The target was the capsid decoration protein from Caudoviricetes.

Target sequence: MPSFDKPDQVKSTPFGKNQYLHSTRNKQLQGYTFAHETLPEEDWTDGTGDVHTEKILQSGEVLAKITSGPNSGKVGVFQTGATDGRATLANIVGVNDTFAPWQLSKRDIEVAALYHGVVKQAWCFIRDANGDRVVMPDNVADALRGGKGLDVLCK

Starting minibinder sequence: HHHHKPAGEYSREEKIEILIEEIEWYTNYYYERRQEAKEQNMSSPGLSLEVTEEYIEWLIKKLEALL

Predicted complex (target, then binder):
Amino acid sequence: MPSFDKPDQVKSTPFGKNQYLHSTRNKQLQGYTFAHETLPEEDWTDGTGDVHTEKILQSGEVLAKITSGPNSGKVGVFQTGATDGRATLANIVGVNDTFAPWQLSKRDIEVAALYHGVVKQAWCFIRDANGDRVVMPDNVADALRGGKGLDVLCK
Amino acid sequence: HHHHKPAGEYSREEKIEILIEEIEWYTNYYYERRQEAKEQNMSSPGLSLEVTEEYIEWLIKKLEALL
Repeated sequence: MPSFDKPDQVKSTPFGKNQYLHSTRNKQLQGYTFAHETLPEEDWTDGTGDVHTEKILQSGEVLAKITSGPNSGKVGVFQTGATDGRATLANIVGVNDTFAPWQLSKRDIEVAALYHGVVKQAWCFIRDANGDRVVMPDNVADALRGGKGLDVLCK
Repeated sequence: HHHHKPAGEYSREEKIEILIEEIEWYTNYYYERRQEAKEQNMSSPGLSLEVTEEYIEWLIKKLEALL
């Protein structure tokens, strides 16, 4: 079975499933519309070794509300340097639970954001200024723990 | 330490095992989420089950191509 190689390597996320949850007990989810235009395409290798080029949303990616521009009111991944609200800690809405390996290449989708629960910090991600995954930094973990409407413990 | 084989190194039988495990995991996930929505009188589409159904269907088609 393919496995997650390292927490700090964004291209080594597990096939189909990222075990970002520390516990499934008492998790609470809220639905949001994900703006597909905010993701870059990337190569990913599925568990059978086939390579695909798609817009990939992995479970464990931190979601933020978009507050300006044509996608205002939707969500995208929290991203360093974004100018549409996704770089503002107060706009974080939770941790993505939905794995979407190609749908966002074509359309917006509804995703589930964990706003209450316990996650593994080293298995959760934001995007850097280039759109590449990086492990959730401590300031984002603090926002998830103490943000308005949020109660996500990052261990 | 984790194992990740390069593309093309998995045998047909290994690919079948991988797909069965993935289908099983996402099927259990799907039914757990569907049951939660029923217990709370919530609509299933509000919790993104459509995307999960599409992924399971895709996995089944990959598996069928190997059988």

All structures and binding effects described here were computed, not measured.

The first trial, p.Trp25Tyr, changed a tryptophan in the binder's first helix that rested against target Lys17. Predicted binding strength seemed level with the starting design, which remained the template, the best design so far. Tyrosine kept that contact and hydrogen-bonded to the backbone of target Asn18, suggesting that either aromatic ring could serve.

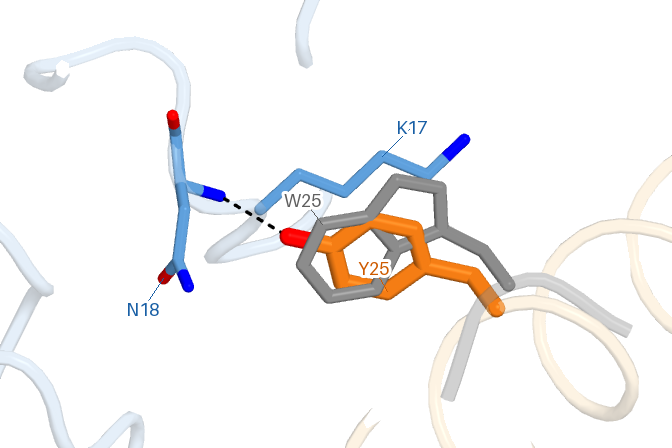
Close-up of p.Trp25Tyr, with the old side chain gray, the new one orange, and target Lys17 and Asn18 blue. In every panel, a dashed line is a polar contact in that particular model; the text follows the consensus of the predictions, so the two can differ.

In the same helix, p.Leu19Ser replaced a leucine lying against target Thr48. For this variant, the computed strength of binding shrank. Serine only grazed Thr48 and the binder shifted position, probably because a short polar group could not supply leucine's nonpolar surface.

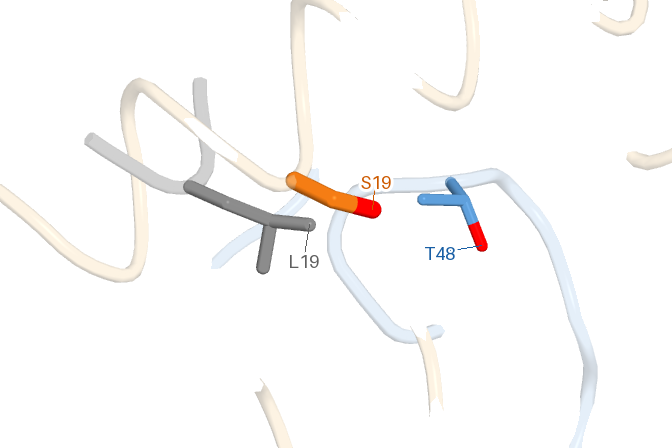
The p.Leu19Ser mutation beside target Thr48.

In the second helix, p.Leu59Tyr altered a leucine that touched target Phe15. With it in place, the target was predicted to be engaged far worse than by the template. No reliable bound arrangement emerged, so contacts could not explain the loss, though the ring may have been too bulky.

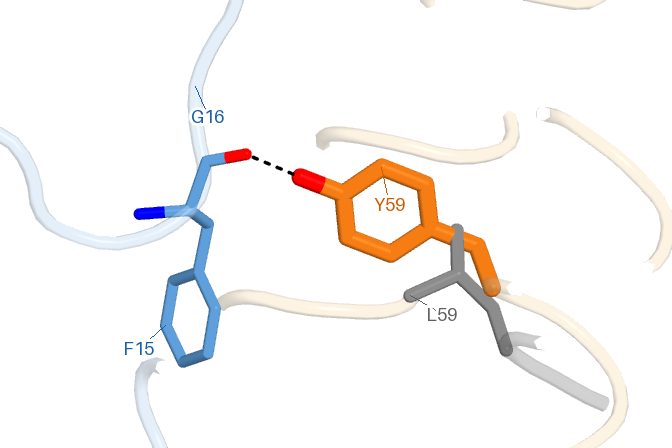
The p.Leu59Tyr mutation with target Phe15 and Gly16.

In the loop between the helices, p.Ser48Gly removed a side chain that contacted target Thr98 and hydrogen-bonded to it. This binder was a stronger predicted hit and became the template. Glycine lightly brushed target Thr98, Glu110, Val111 and Ala112, while binder Leu47 gained contact with Ala112. Glycine's small size and flexibility probably let the loop settle closer.

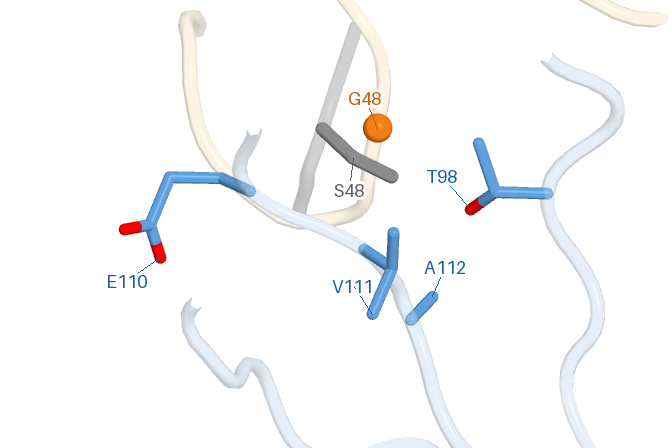
The p.Ser48Gly mutation with target Thr98, Glu110, Val111 and Ala112.

Next, p.Val51Gln changed a second-helix valine nestled among target Thr98, Ala100, Gln103 and Ile109. Benchmarked against the template, the variant ranked lower for predicted binding. Glutamine kept Gln103 and Ile109 but lost Thr98 and Ala100, suggesting that a long polar chain fitted this site poorly.

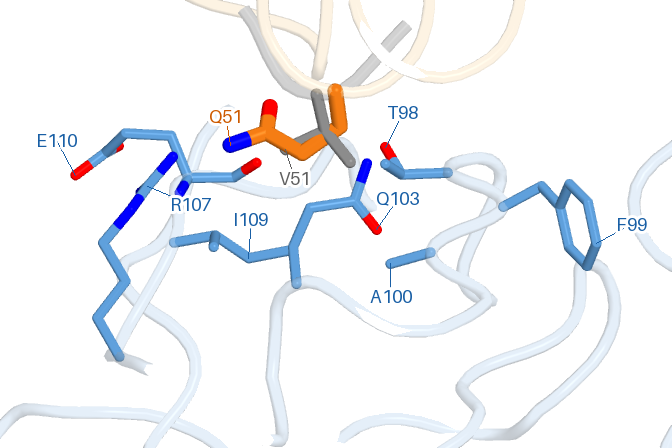
The p.Val51Gln mutation among target Thr98, Ala100, Gln103 and Ile109.

The p.Trp25Tyr mutation was then tried on the Gly48 template, again replacing the ring beside target Lys17. It was binding-neutral in the model and was not kept. Tyrosine lay against Lys17 and hydrogen-bonded to the backbones of target Lys17 and Asn18. Such bonds may gain little when they merely replace bonds to water.

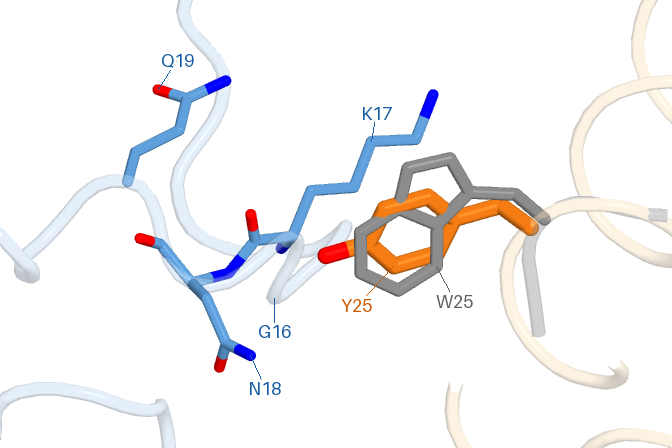
The p.Trp25Tyr mutation with target Gly16, Lys17, Asn18 and Gln19.

With p.Gly48Asn, a side chain returned where the binder's loop skimmed target Thr98 and Glu110 through Ala112. Modelled binding strength seemed lower than for the template. Asparagine leaned on Thr98, and binder Leu47 lost target Ala112, supporting the idea that a side chain here held the loop away.

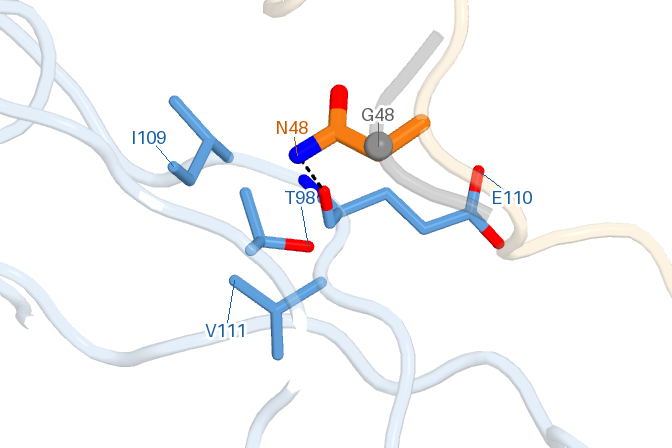
The p.Gly48Asn mutation near target Thr98, Ile109, Glu110 and Val111.

The p.Lys62Leu trial replaced a second-helix lysine that formed salt bridges with target Asp46 and Asp50 and a hydrogen bond with target Thr48. The predicted strength of binding shrank sharply. Leucine scarcely reached Asp46, and the binder moved. This acidic patch apparently needed a positively charged partner.

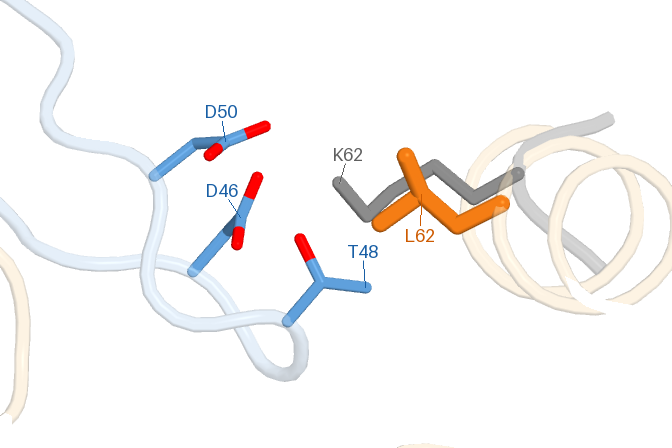
The p.Lys62Leu mutation with target Asp46, Thr48 and Asp50.

Then p.Leu59Val shortened the binder leucine next to target Phe15. In the model, the target was engaged about as well as by the template, which stayed unchanged. Valine made no lasting target contact, while binder Trp58 gained one with target His52. Position 59 seemed to tolerate lost bulk much better than tyrosine's added bulk.

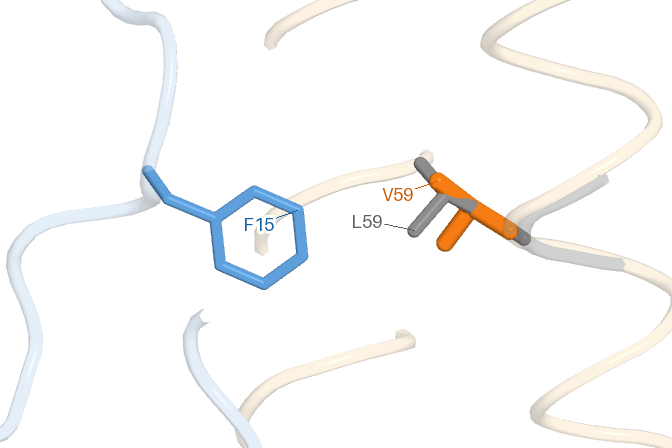
The p.Leu59Val mutation beside target Phe15.

Also in the second helix, p.Glu54Gln neutralized a glutamate that touched target Trp102, hydrogen-bonded to target Gln103 and paired with target Arg107. This binder was a comparable predicted hit and was not carried forward. Only the Trp102 contact survived, so the polar interactions probably contributed little overall, unlike those of binder Lys62.

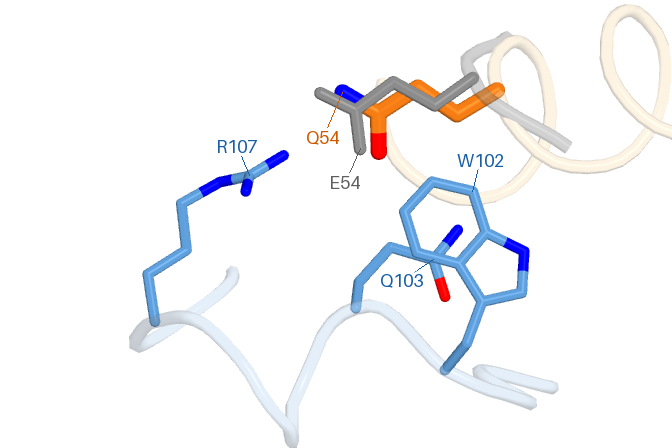
The p.Glu54Gln mutation with target Trp102, Gln103 and Arg107.

The p.Val51Leu mutation lengthened the binder side chain seated among target Thr98, Ala100, Gln103 and Ile109. Applied to the template, it strongly disfavored computed binding. Like glutamine, leucine lost Thr98 and Ala100, and binder Tyr29 also lost its hydrogen bonds to target Asp97. Since polar and nonpolar replacements both suffered, valine's compact shape probably mattered more than hydrophobicity alone.

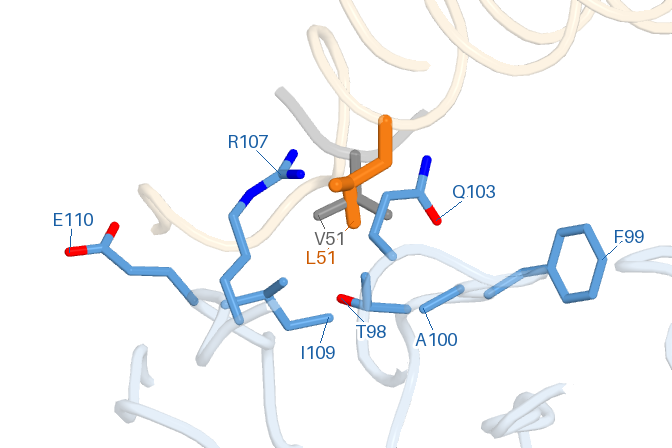
The p.Val51Leu mutation among target Thr98, Ala100, Gln103 and Ile109.

In the first helix, p.Glu36Tyr replaced a glutamate that formed a salt bridge with target Lys27. Predicted binding strength seemed higher, and the mutation joined Gly48 in the template. Tyrosine lay against target Leu29 and hydrogen-bonded to its backbone, while binder Trp25 gained contact with target Asn18. Covering a nonpolar strand residue while bonding to its backbone apparently outweighed the lost charge pair.

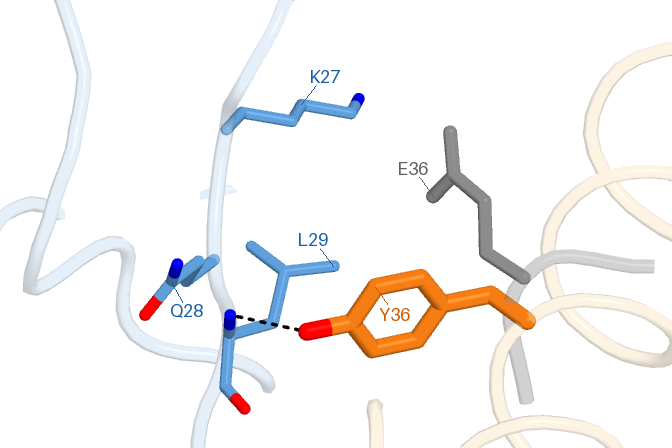
The p.Glu36Tyr mutation with target Lys27, Gln28 and Leu29.

The p.Glu50Thr trial changed a second-helix glutamate that only brushed target Arg107. The expected strength of binding persisted, and the template stood. Threonine had no stable target contact, suggesting that this position was peripheral.

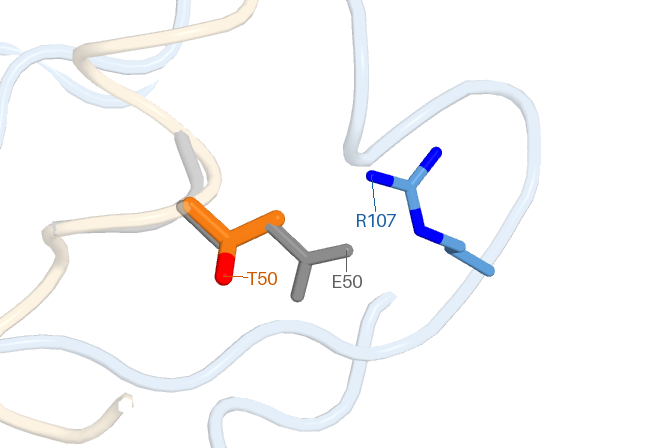
The p.Glu50Thr mutation near target Arg107.

Next, p.Tyr36Ile replaced the binder tyrosine that covered target Leu29 and bonded to its backbone. With isoleucine in place, the target was predicted to be engaged worse. It touched target Lys27 and Leu29 but could not form tyrosine's hydrogen bond. Although binder Gln40 now bonded to that backbone, the ring, its hydroxyl or both seemed to matter.

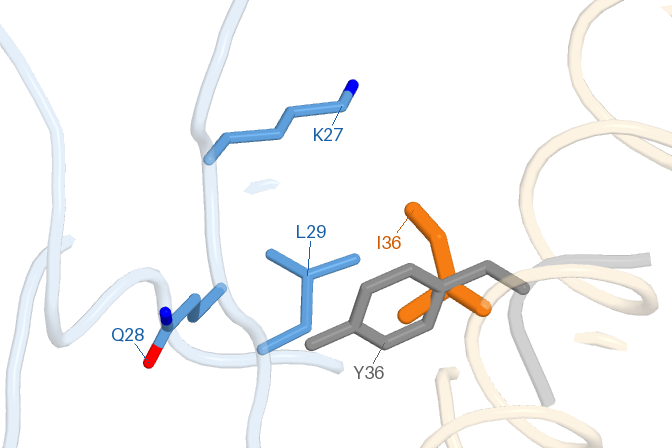
The p.Tyr36Ile mutation with target Lys27, Gln28 and Leu29.

The p.Ile18Gln mutation put a polar group where a first-helix isoleucine met target Gly47. The result was a comparable computed hit and was not adopted. Glutamine hardly reached Gly47, and binder Tyr10 lost target Thr48, so neither contact appeared essential.

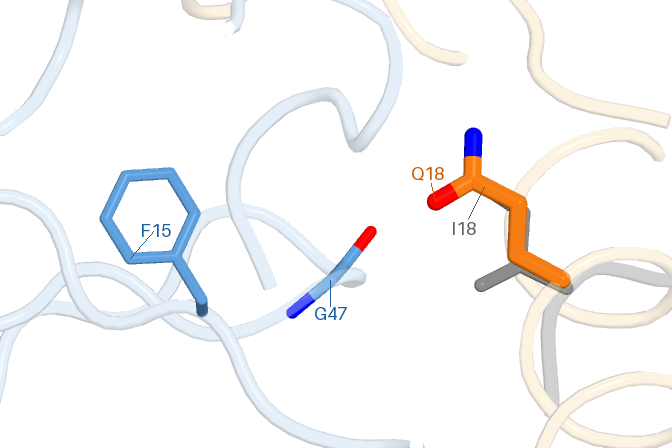
The p.Ile18Gln mutation with target Phe15 and Gly47.

In the loop before the first helix, p.Tyr10Leu replaced a tyrosine resting on target Thr48. The variant ranked about equally for predicted binding, leaving the template unchanged. Leucine preserved the contact, which apparently did not require a ring.

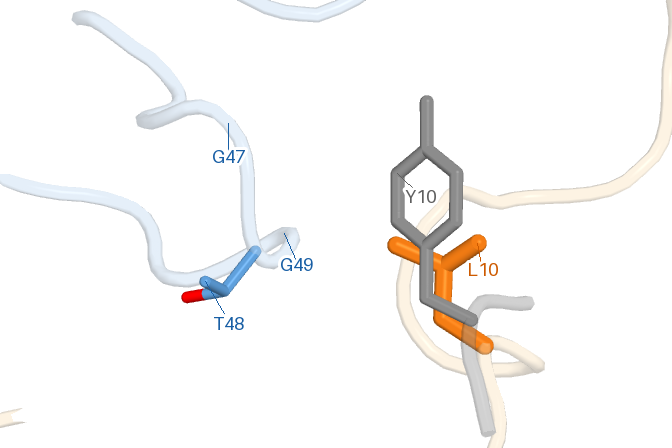
The p.Tyr10Leu mutation beside target Gly47, Thr48 and Gly49.

The p.Lys15Phe trial exchanged a first-helix lysine that also lay against target Thr48. Applied to the template, it disfavored modelled binding. Phenylalanine touched target Gly47 and Thr48, but binder Tyr10, Ile18 and Leu19 lost their contacts with that loop. The rigid ring may have crowded out its neighbors.

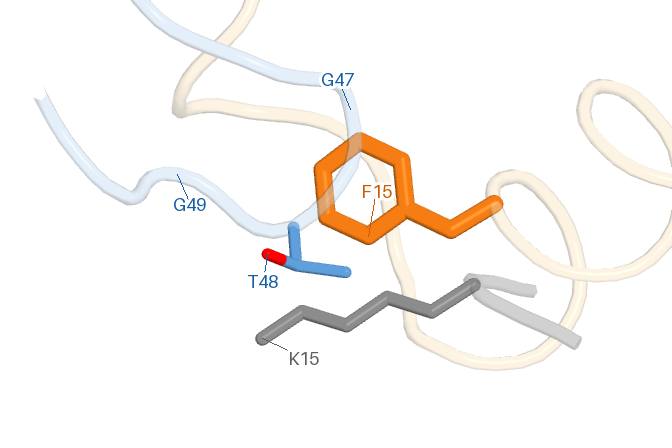
The p.Lys15Phe mutation beside target Gly47, Thr48 and Gly49.

The p.Tyr26Leu mutation replaced a first-helix tyrosine that pressed against target Lys17 and hydrogen-bonded to the backbones of target Gly16 and Lys17. Predicted binding strength seemed lower than for the template. Leucine held no consistent target contact, and binder Trp25 lost target Asn18. Tyrosine's reach and hydroxyl probably helped secure this target loop.

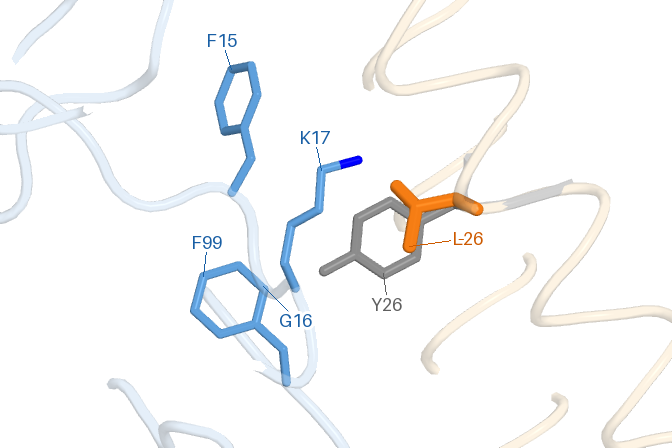
The p.Tyr26Leu mutation with target Phe15, Gly16, Lys17 and Phe99.

The best design carried p.Ser48Gly/p.Glu36Tyr and ranked far above the starting design for predicted binding. Its interface was modelled with confidence and included a backbone-to-backbone hydrogen bond between binder Gly48 and target Glu110.

Final sequence: HHHHKPAGEYSREEKIEILIEEIEWYTNYYYERRQYAKEQNMSSPGLGLEVTEEYIEWLIKKLEALL

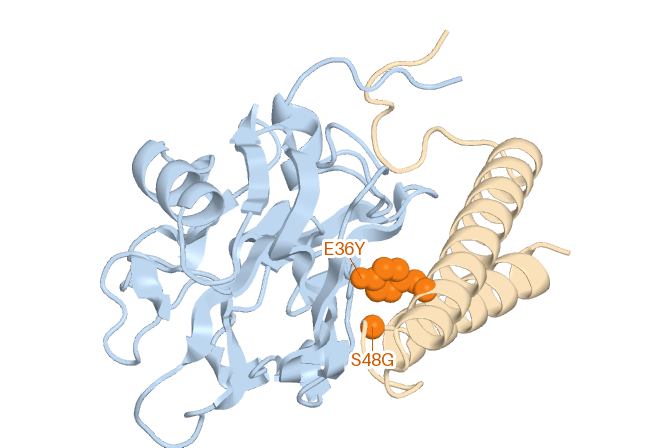
The final complex, with the target pale blue, the binder pale orange and the side changes from p.Ser48Gly/p.Glu36Tyr marked by orange spheres.

Against this target, the predictions favored a binder with glycine at 48 for close approach, compact valine at 51, and positively charged lysine at 62 facing target Asp46 and Asp50. They also favored tyrosines at binder positions 26 and 36, each combining packing with hydrogen bonding to the target backbone, and binder Leu19 and Lys15 against target Thr48. Binder positions 10, 18, 25, 50 and 54 tolerated the replacements tried, as 59 did valine. The largest predicted penalties came from tyrosine at 59 and leucine at 51 or 62. The predictions also argued against a side chain at 48, glutamine at 51, serine at 19, phenylalanine at 15, and aliphatic replacements for the tyrosines at 26 and 36.